Q: The target is an IS110 family transposase from Methanothrix sp., with this sequence: MKRQENKACGADIHKRFLMACILSRDGSKVLNRFDMTVEGVLCFASWLKDNNCKKVAVESTGNYWHLVYQVLDDEFEFILGNAFKTRRHSGAKTDKRDAEWLAELCLNNQIEPLNDSS

The starting minibinder is: QSPSEEEEERLEETYEKTLRIARRLRRRLRRLGPDGDPEEREQLRSIFDQAKRYARRLRRRLRRLRQ

Folding the sequences together gives this model.
């Protein structure tokens, strides 16, 4: 039928901010950074909608992803990824590159969700 | 629909979503009970308080737009 997943977002979540990348199938990408507050994550949600992006994969240290989950709610396809099992990108380990890698994996359906239950 | 009406509609949607977030967090805080993880309780309370403060700001902005 038709595809709605021409874009995917990867979000690398830290205590005070998240770094996000929306990657499109044509190779274009948009990066942004948001505060880890209710207001900041609502800005993140608006940014996703403005970019017509519904699929979001996140990686987080600890439990900081809960804020993002609560704010994004059921408007988005939220995937809490086990990115520690994924292939690392070459080059420097930066928040931007980590977010881009997550977006790439998400776009290609290569993220094994942690919240999958049997 | 005019640009002003679109802005009001978006702001109202954000306000209602912020209230929904606060409600959900209030329910989770109540369900944690006395045996709940204190770190989880503090995290949820912090998000709840933030949501309440932001909702007040959004309500004030809505009032200004409607006058």
């Amino acid at each position: 039928m038709k595809r709605q997943e021409n874009k995917a977002c990867g979000a690398d979540i830290h205590k005070r901010f998240l770094m996000a990348c929306i990657l499109s199938r044509d190779g274009s990408k948009v990066l942004n950074r948001f505060d880890m507050t209710v207001e900041g994550v609502l800005c993140f949600a608006s940014w996703l909608k403005d970019n017509n992006c519904k699929k979001v994969a996140v990686e987080s240290t600890g439990n900081y992803w809960h804020l993002v989950y609560q704010v994004l709610d059921d408007e988005f396809e939220f995937i809490l990824g086990n990115a520690f099992k994924t292939r690392r990108h070459s080059g420097a380990k930066t928040d931007k590159r980590d977010a881009e890698w997550l977006a790439e994996l998400c776009l290609n359906n290569q993220i094994e969700p942690l919240n999958d239950s049997s | 629909q005019s640009p002003s009406e679109e802005e009001e509609e978006r702001l109202e949607e954000t306000y209602e979503k912020t209230l929904r977030i606060a409600r959900r967090l209030r329910r989770r805080l109540r369900r944690l009970g006395p045996d709940g993880d204190p770190e989880e309780r503090e995290q949820l309370r912090s998000i709840f308080d933030q949501a309440k403060r932001y909702a007040r700001r959004l309500r004030r902005r809505l009032r200004r737009l409607r006058q």

A: All structures and binding outcomes here are computed; none is measured.

Q: The first trial gives the binder tyrosine in place of Ile21, histidine in place of Arg28, arginine in place of Gln43 and phenylalanine in place of Tyr54. Keep or toss?

A: Toss; predicted binding worsens sharply. Originally, Ile21 on the binder's first helix rests against target Val71, while Arg28 grazes target His66 and Gln70. On the second helix, Gln43 hydrogen-bonds to target Asn63's backbone and Tyr54 lies against target Glu39 and Leu42. The variant has no reliable placement, so the cause is unclear.

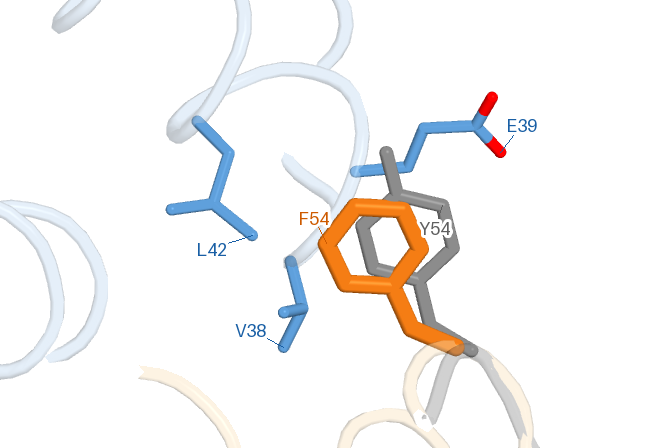
Phenylalanine in place of Tyr54, overlaid on the earlier pose near target Val38, Glu39 and Leu42, with the old side chain gray, the new orange and target residues blue. Each close-up shows one of several predicted models, with close polar atoms joined by dashes; the text goes by what most predictions agree on, which may be fewer bonds.

Q: Sort asparagine in place of the binder's Gln50, with arginine in place of Ala51: stronger, weaker or no change?

A: Much weaker, by prediction. On the second helix, Gln50 touches target Thr37 and hydrogen-bonds to target Val38's backbone, while Ala51 sits against that valine. No convincing complex forms; asparagine may fall short, or arginine may crowd the valine.

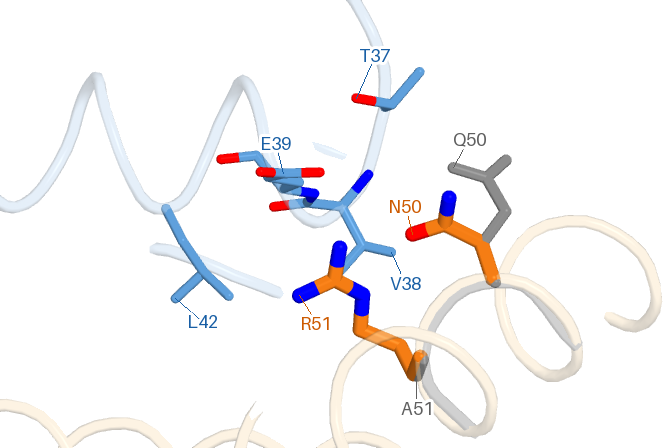
Asparagine in place of Gln50 and arginine in place of Ala51, overlaid on the earlier pose near target Thr37 and Val38.

Q: Say the binder gets methionine in place of both Lys17 and Ile21, asparagine in place of Gln50 and lysine in place of Tyr54. Gain, loss or no real change?

A: A large predicted loss, with no dependable pose. Lys17, on the first helix, originally touches target Leu42, hydrogen-bonds to target Val71's backbone and forms a salt bridge with target Glu75. Methionine can make neither polar link, though any of the swaps could be responsible.

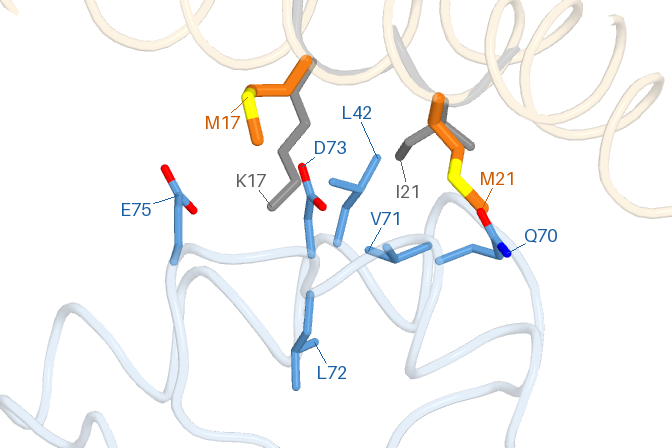
Methionine in place of Lys17 and Ile21, overlaid on the earlier pose near target Leu42, Val71 and Glu75.

Q: With glutamate in place of Lys17 and proline in place of Tyr54, would the binder hold weaker or stronger than the current lead?

A: Far weaker, the predictions say, and its placement is uncertain. Glutamate may repel the lysine's former partner, target Glu75, and proline may distort the second helix.

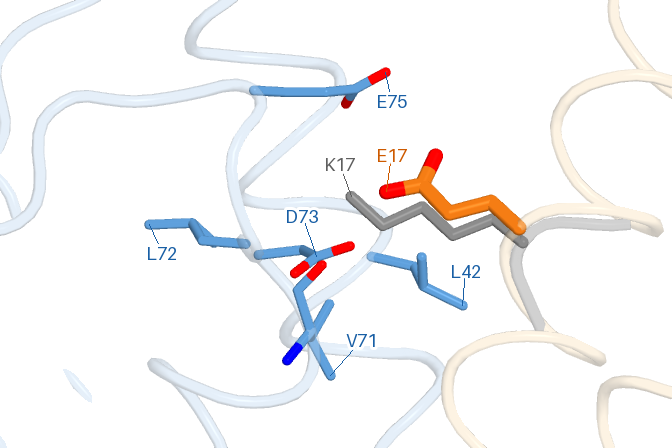
Glutamate in place of Lys17, overlaid on the earlier pose near target Val71 and Glu75.

Q: Methionine in place of the binder's Lys17, phenylalanine in place of Arg24: keep or toss?

A: Toss; computed binding falls steeply. Arg24, on the first helix, hydrogen-bonds to target Gln70 and pairs with target Asp73. Phenylalanine merely leans on target His66 and Gln70, and methionine on target Val71. The binder shifts toward target Lys15 and Tyr64, perhaps because two charged anchors are gone.

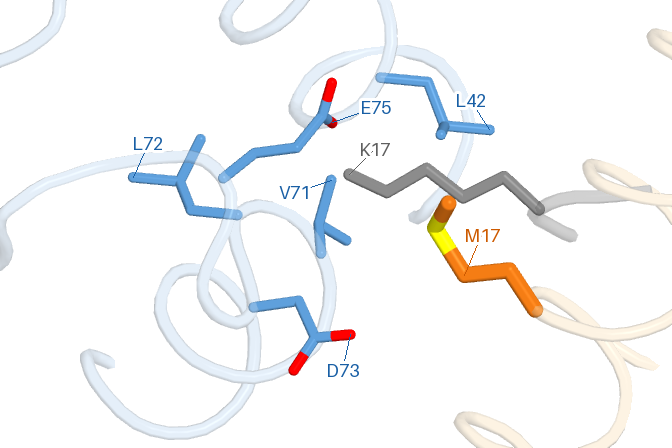
Methionine in place of Lys17, near target Leu42, Val71 and Glu75.

Q: Which bin for leucine in place of the binder's Glu40 and phenylalanine in place of Tyr54: stronger, weaker or unchanged?

A: Stronger, as predicted, making this the current lead. Glu40, on the second helix, has no lasting target contact, whereas leucine settles against target His66. Phenylalanine keeps tyrosine's contacts with target Glu39 and Leu42. Added nonpolar packing may help, but neither swap is tested alone.

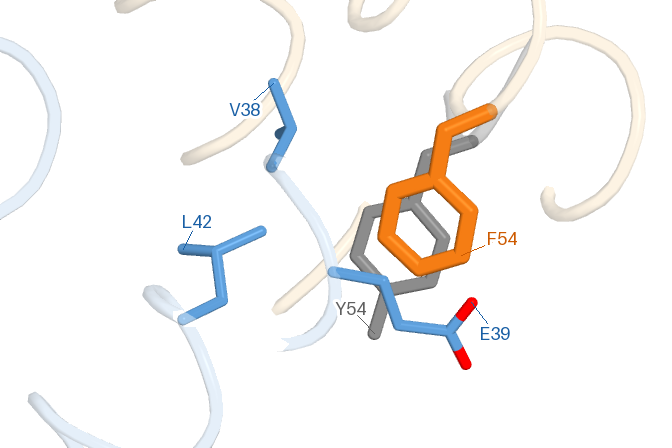
Phenylalanine in place of Tyr54, near target Glu39 and Leu42.

Q: Suppose the binder takes tryptophan in place of Lys17 and asparagine in place of Phe54. Gain, loss or neither?

A: A heavy modelled loss, without a trustworthy pose. Tryptophan cannot reproduce the lysine's salt bridge to target Glu75, and small, polar asparagine probably covers target Leu42 poorly.

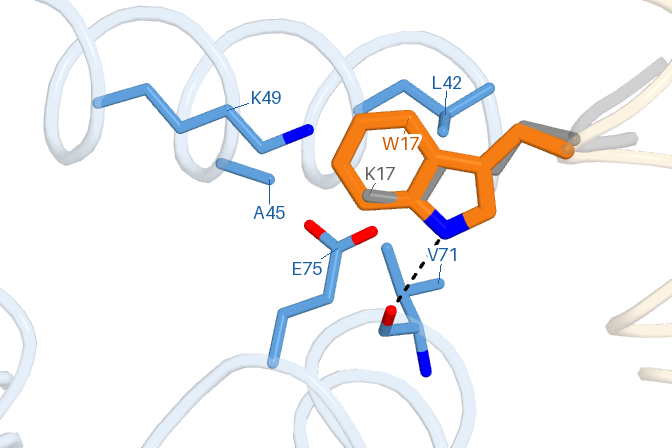
Tryptophan in place of Lys17, near target Leu42, Lys49 and Glu75.

Q: Is the binder weaker or stronger with arginine in place of Lys17, proline in place of Ile21, lysine in place of Arg24 and histidine in place of Phe54?

A: Much weaker, most likely; no clear docking is predicted. Positions 17 and 24 stay positive, but proline may kink the first helix where isoleucine meets target Val71, and histidine is more polar than the ring it replaces.

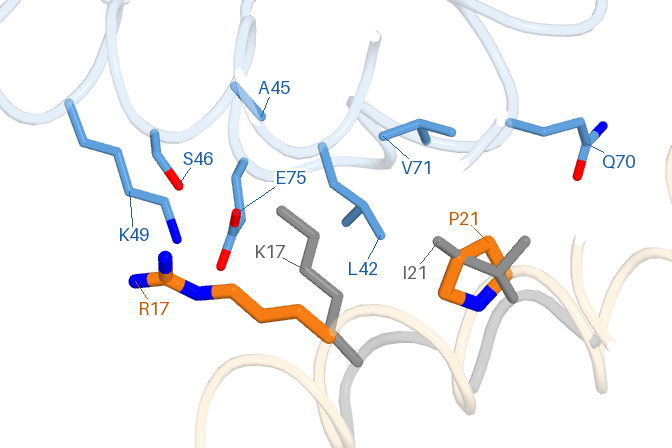
Arginine in place of Lys17 and proline in place of Ile21, overlaid on the earlier pose near target Leu42 and Val71.

Q: Threonine in place of the binder's Glu13, lysine in place of Arg24: keep or toss?

A: Keep; predicted binding improves, and this becomes the current lead. Position 13, on the first helix, has no stable target contact either way. Lysine gives up arginine's hydrogen bond to target Gln70's backbone but pairs with both target Asp73 and Asp74, which may suit that acidic patch. Binder Arg28 gains a hydrogen bond to target His66, while binder Ala51 loosens from target Val38.

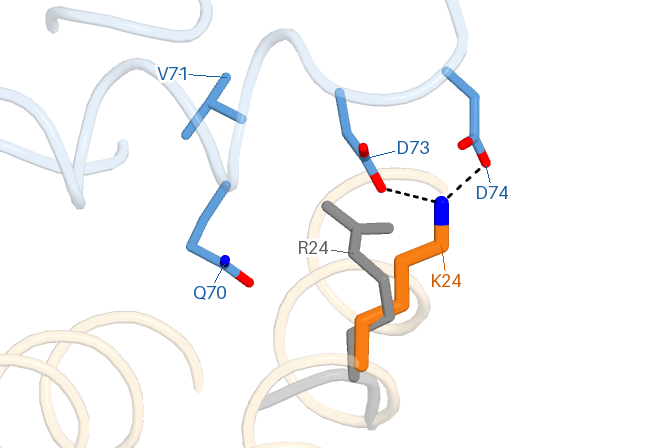
Lysine in place of Arg24, near target Gln70, Asp73 and Asp74.

Q: Sort phenylalanine in place of the binder's Ile21, with tryptophan in place of Phe54: stronger, weaker or no change?

A: Far weaker in the modelling, with no settled pose. Ile21 fits against target Leu42 and Val71, and Phe54 also touches that leucine. Two larger side chains may overcrowd it.

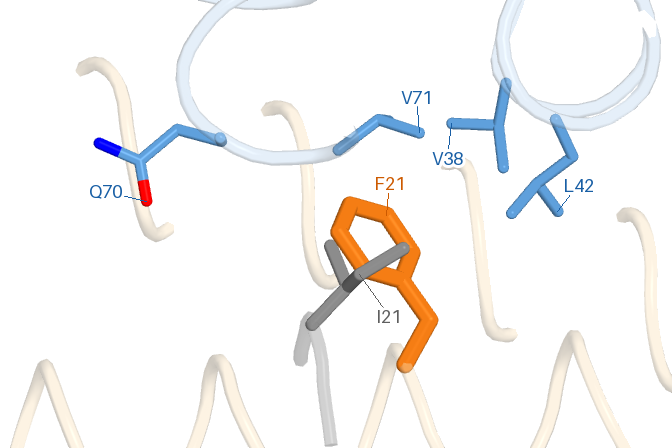
Phenylalanine in place of Ile21, near target Val38, Leu42 and Val71.

Q: Say we give the binder glutamate in place of Leu40 and tyrosine in place of Phe54. Gain, loss or neither?

A: A large predicted loss. Tyrosine keeps the ring's contacts, but target His66 loses binder Leu40, Arg28 and Ile47 as partners. Binder Lys17 regains its hydrogen bond to target Val71's backbone, apparently too little compensation. This reversal supports the earlier pair of swaps without separating them.

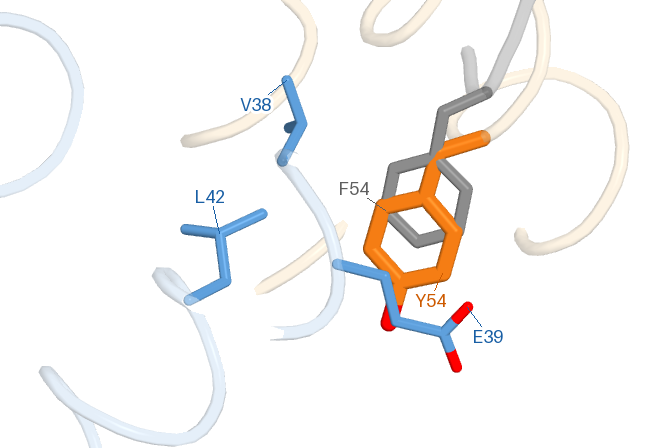
Tyrosine in place of Phe54, near target Glu39 and Leu42.

Q: Would lysine in place of the binder's Ile47 and tyrosine in place of Arg57 bind weaker or stronger than the current lead?

A: Probably neither; they are predicted roughly equal, so the lead stays. On the second helix, Ile47 touches target His66 and Leu67; lysine keeps the latter and hydrogen-bonds to target Met36's backbone. Tyrosine forfeits Arg57's salt bridge to target Glu39. Other contacts rearrange, especially around target Asn63, and the gains and losses may cancel.

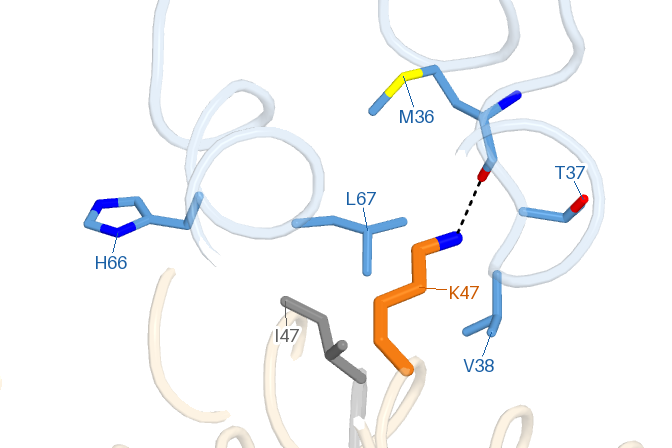
Lysine in place of Ile47, near target Met36, His66 and Leu67.

Q: Keep or toss a binder with tyrosine in place of both Lys17 and Phe54, glutamine in place of Arg20 and serine in place of Arg28?

A: Toss; expected binding drops greatly. Tyr17 adds hydrogen bonds to target Val71 and Asp73, but binder Lys24 loses its salt bridge to that aspartate. Ser28 loses arginine's bond to target His66. Position 20, on the first helix, stays unengaged, and position 54 keeps its partners. The lost links may outweigh the new ones.

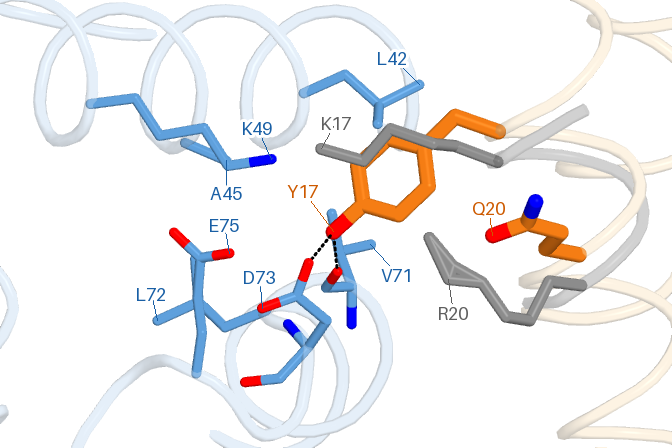
Tyrosine in place of Lys17 and glutamine in place of Arg20, near target Leu42, Val71 and Asp73.

Q: Which bin for methionine in place of both the binder's Thr14 and Gln50, plus glutamine in place of both Ala51 and Arg57?

A: The weaker bin, by a wide predicted margin, with no credible pose. Thr14, on the first helix, only brushes target Leu42, as Ala51 does target Val38. Losing Gln50's hydrogen bond to that valine's backbone and Arg57's salt bridge could hurt, as could added bulk.

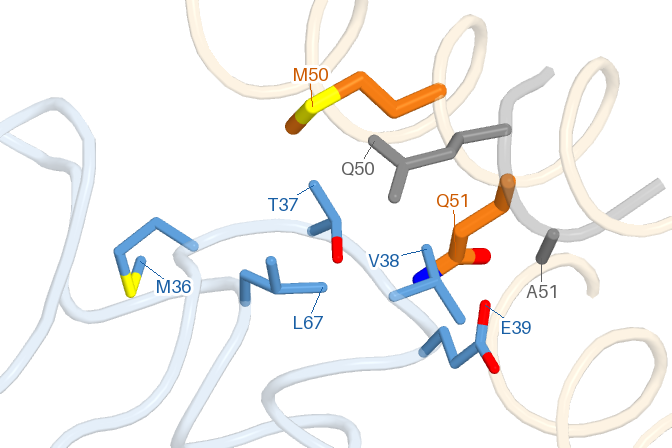
Methionine in place of Gln50 and glutamine in place of Ala51, near target Thr37 and Val38.

Q: Suppose the binder gets threonine in place of Leu11, leucine in place of Ile21, lysine in place of Arg28 and isoleucine in place of Gln43. Gain, loss or neither?

A: A predicted gain; all four carry into the current lead. Leu21 trades target Leu42 for Val38 and Gln70 while keeping Val71. Lys28 hydrogen-bonds to target Gln70 instead of His66. Ile43 drops glutamine's backbone bond but nestles against target Asn63 and His66, as binder Leu40 leaves that histidine. Position 11, on the first helix, remains out of contact. Binder Lys24 and Leu44 also engage target Gln70, so a closer fit there may explain the result.

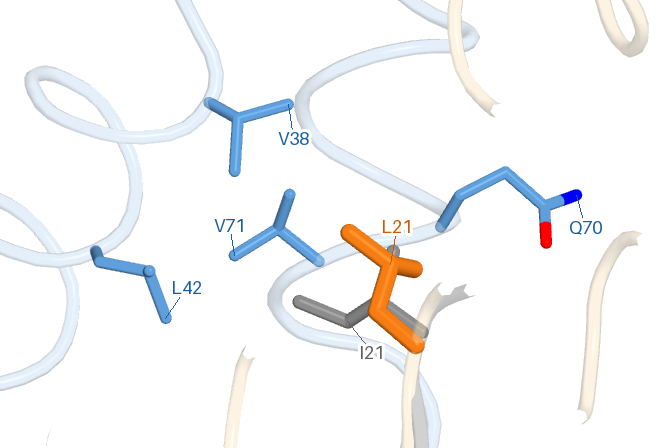
Leucine in place of Ile21, near target Val38, Gln70 and Val71.

Q: With leucine in place of Ile43 and tryptophan in place of Phe54, is the binder weaker or stronger than the current lead?

A: Weaker, according to the prediction, so neither swap stays. Leu43 keeps target His66 but loses Asn63, and tryptophan adds no partner beyond target Glu39. Binder Lys17 and Ile47 lose packing, and binder Lys28 its hydrogen bond, suggesting a poorer fit.

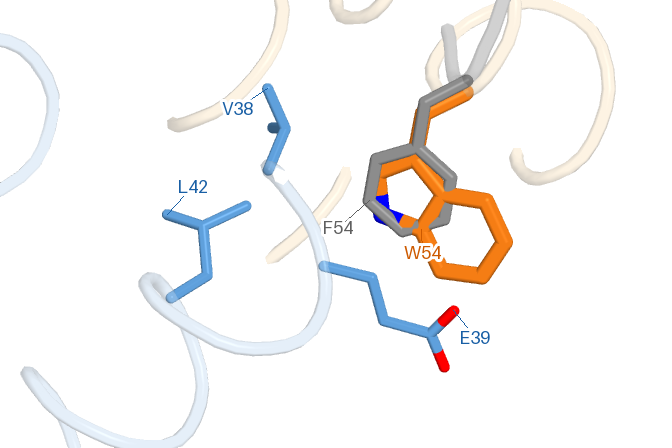
Tryptophan in place of Phe54, near target Val38, Glu39 and Leu42.

Q: Which design is best overall?

A: The one from the fifteenth trial, confidently modelled and predicted to bind far better than the start: QSPSEEEEERTETTYEKTLRLARKLRRKLRRLGPDGDPELREILRSIFDQAKRFARRLRRRLRRLRQ

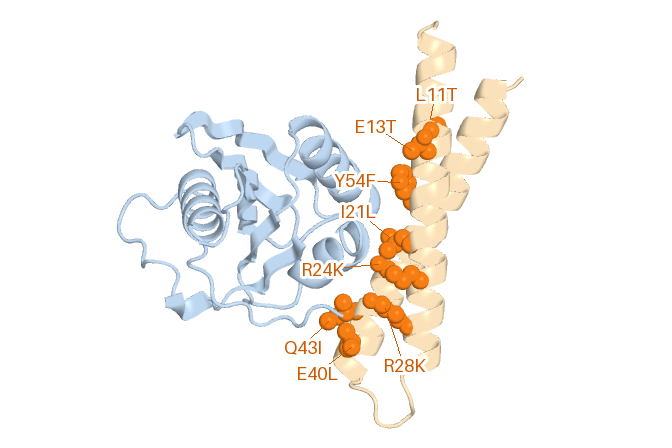
The final complex, with the target pale blue, the binder pale orange and side chains that differ from the start as orange spheres.

Q: What does this target want from a binder?

A: On the binder's first helix, the predictions favor leucine at 21 against target Val38 and Val71, lysine at 24 for target Asp73, and lysine at 17 beside target Leu42. Binder Leu25 and Lys28, with Leu44 from the second helix, surround target Gln70.

On that second helix, they favor nonpolar side chains around target His66 and Leu67, such as isoleucine at 43 and 47, though 47 may tolerate lysine. Leucine at 40 is retained, although its contact fades. Glutamine at 50 reaches target Val38's backbone, while phenylalanine at 54 and, less critically, arginine at 57 meet target Glu39.

They disfavor prolines in the helices, aromatic rings at 21, bulk at 51, replacing Lys17 or Gln50, removing the charge at 24, and polar or larger replacements for Phe54. Since every swap comes with others, each preference is an inference.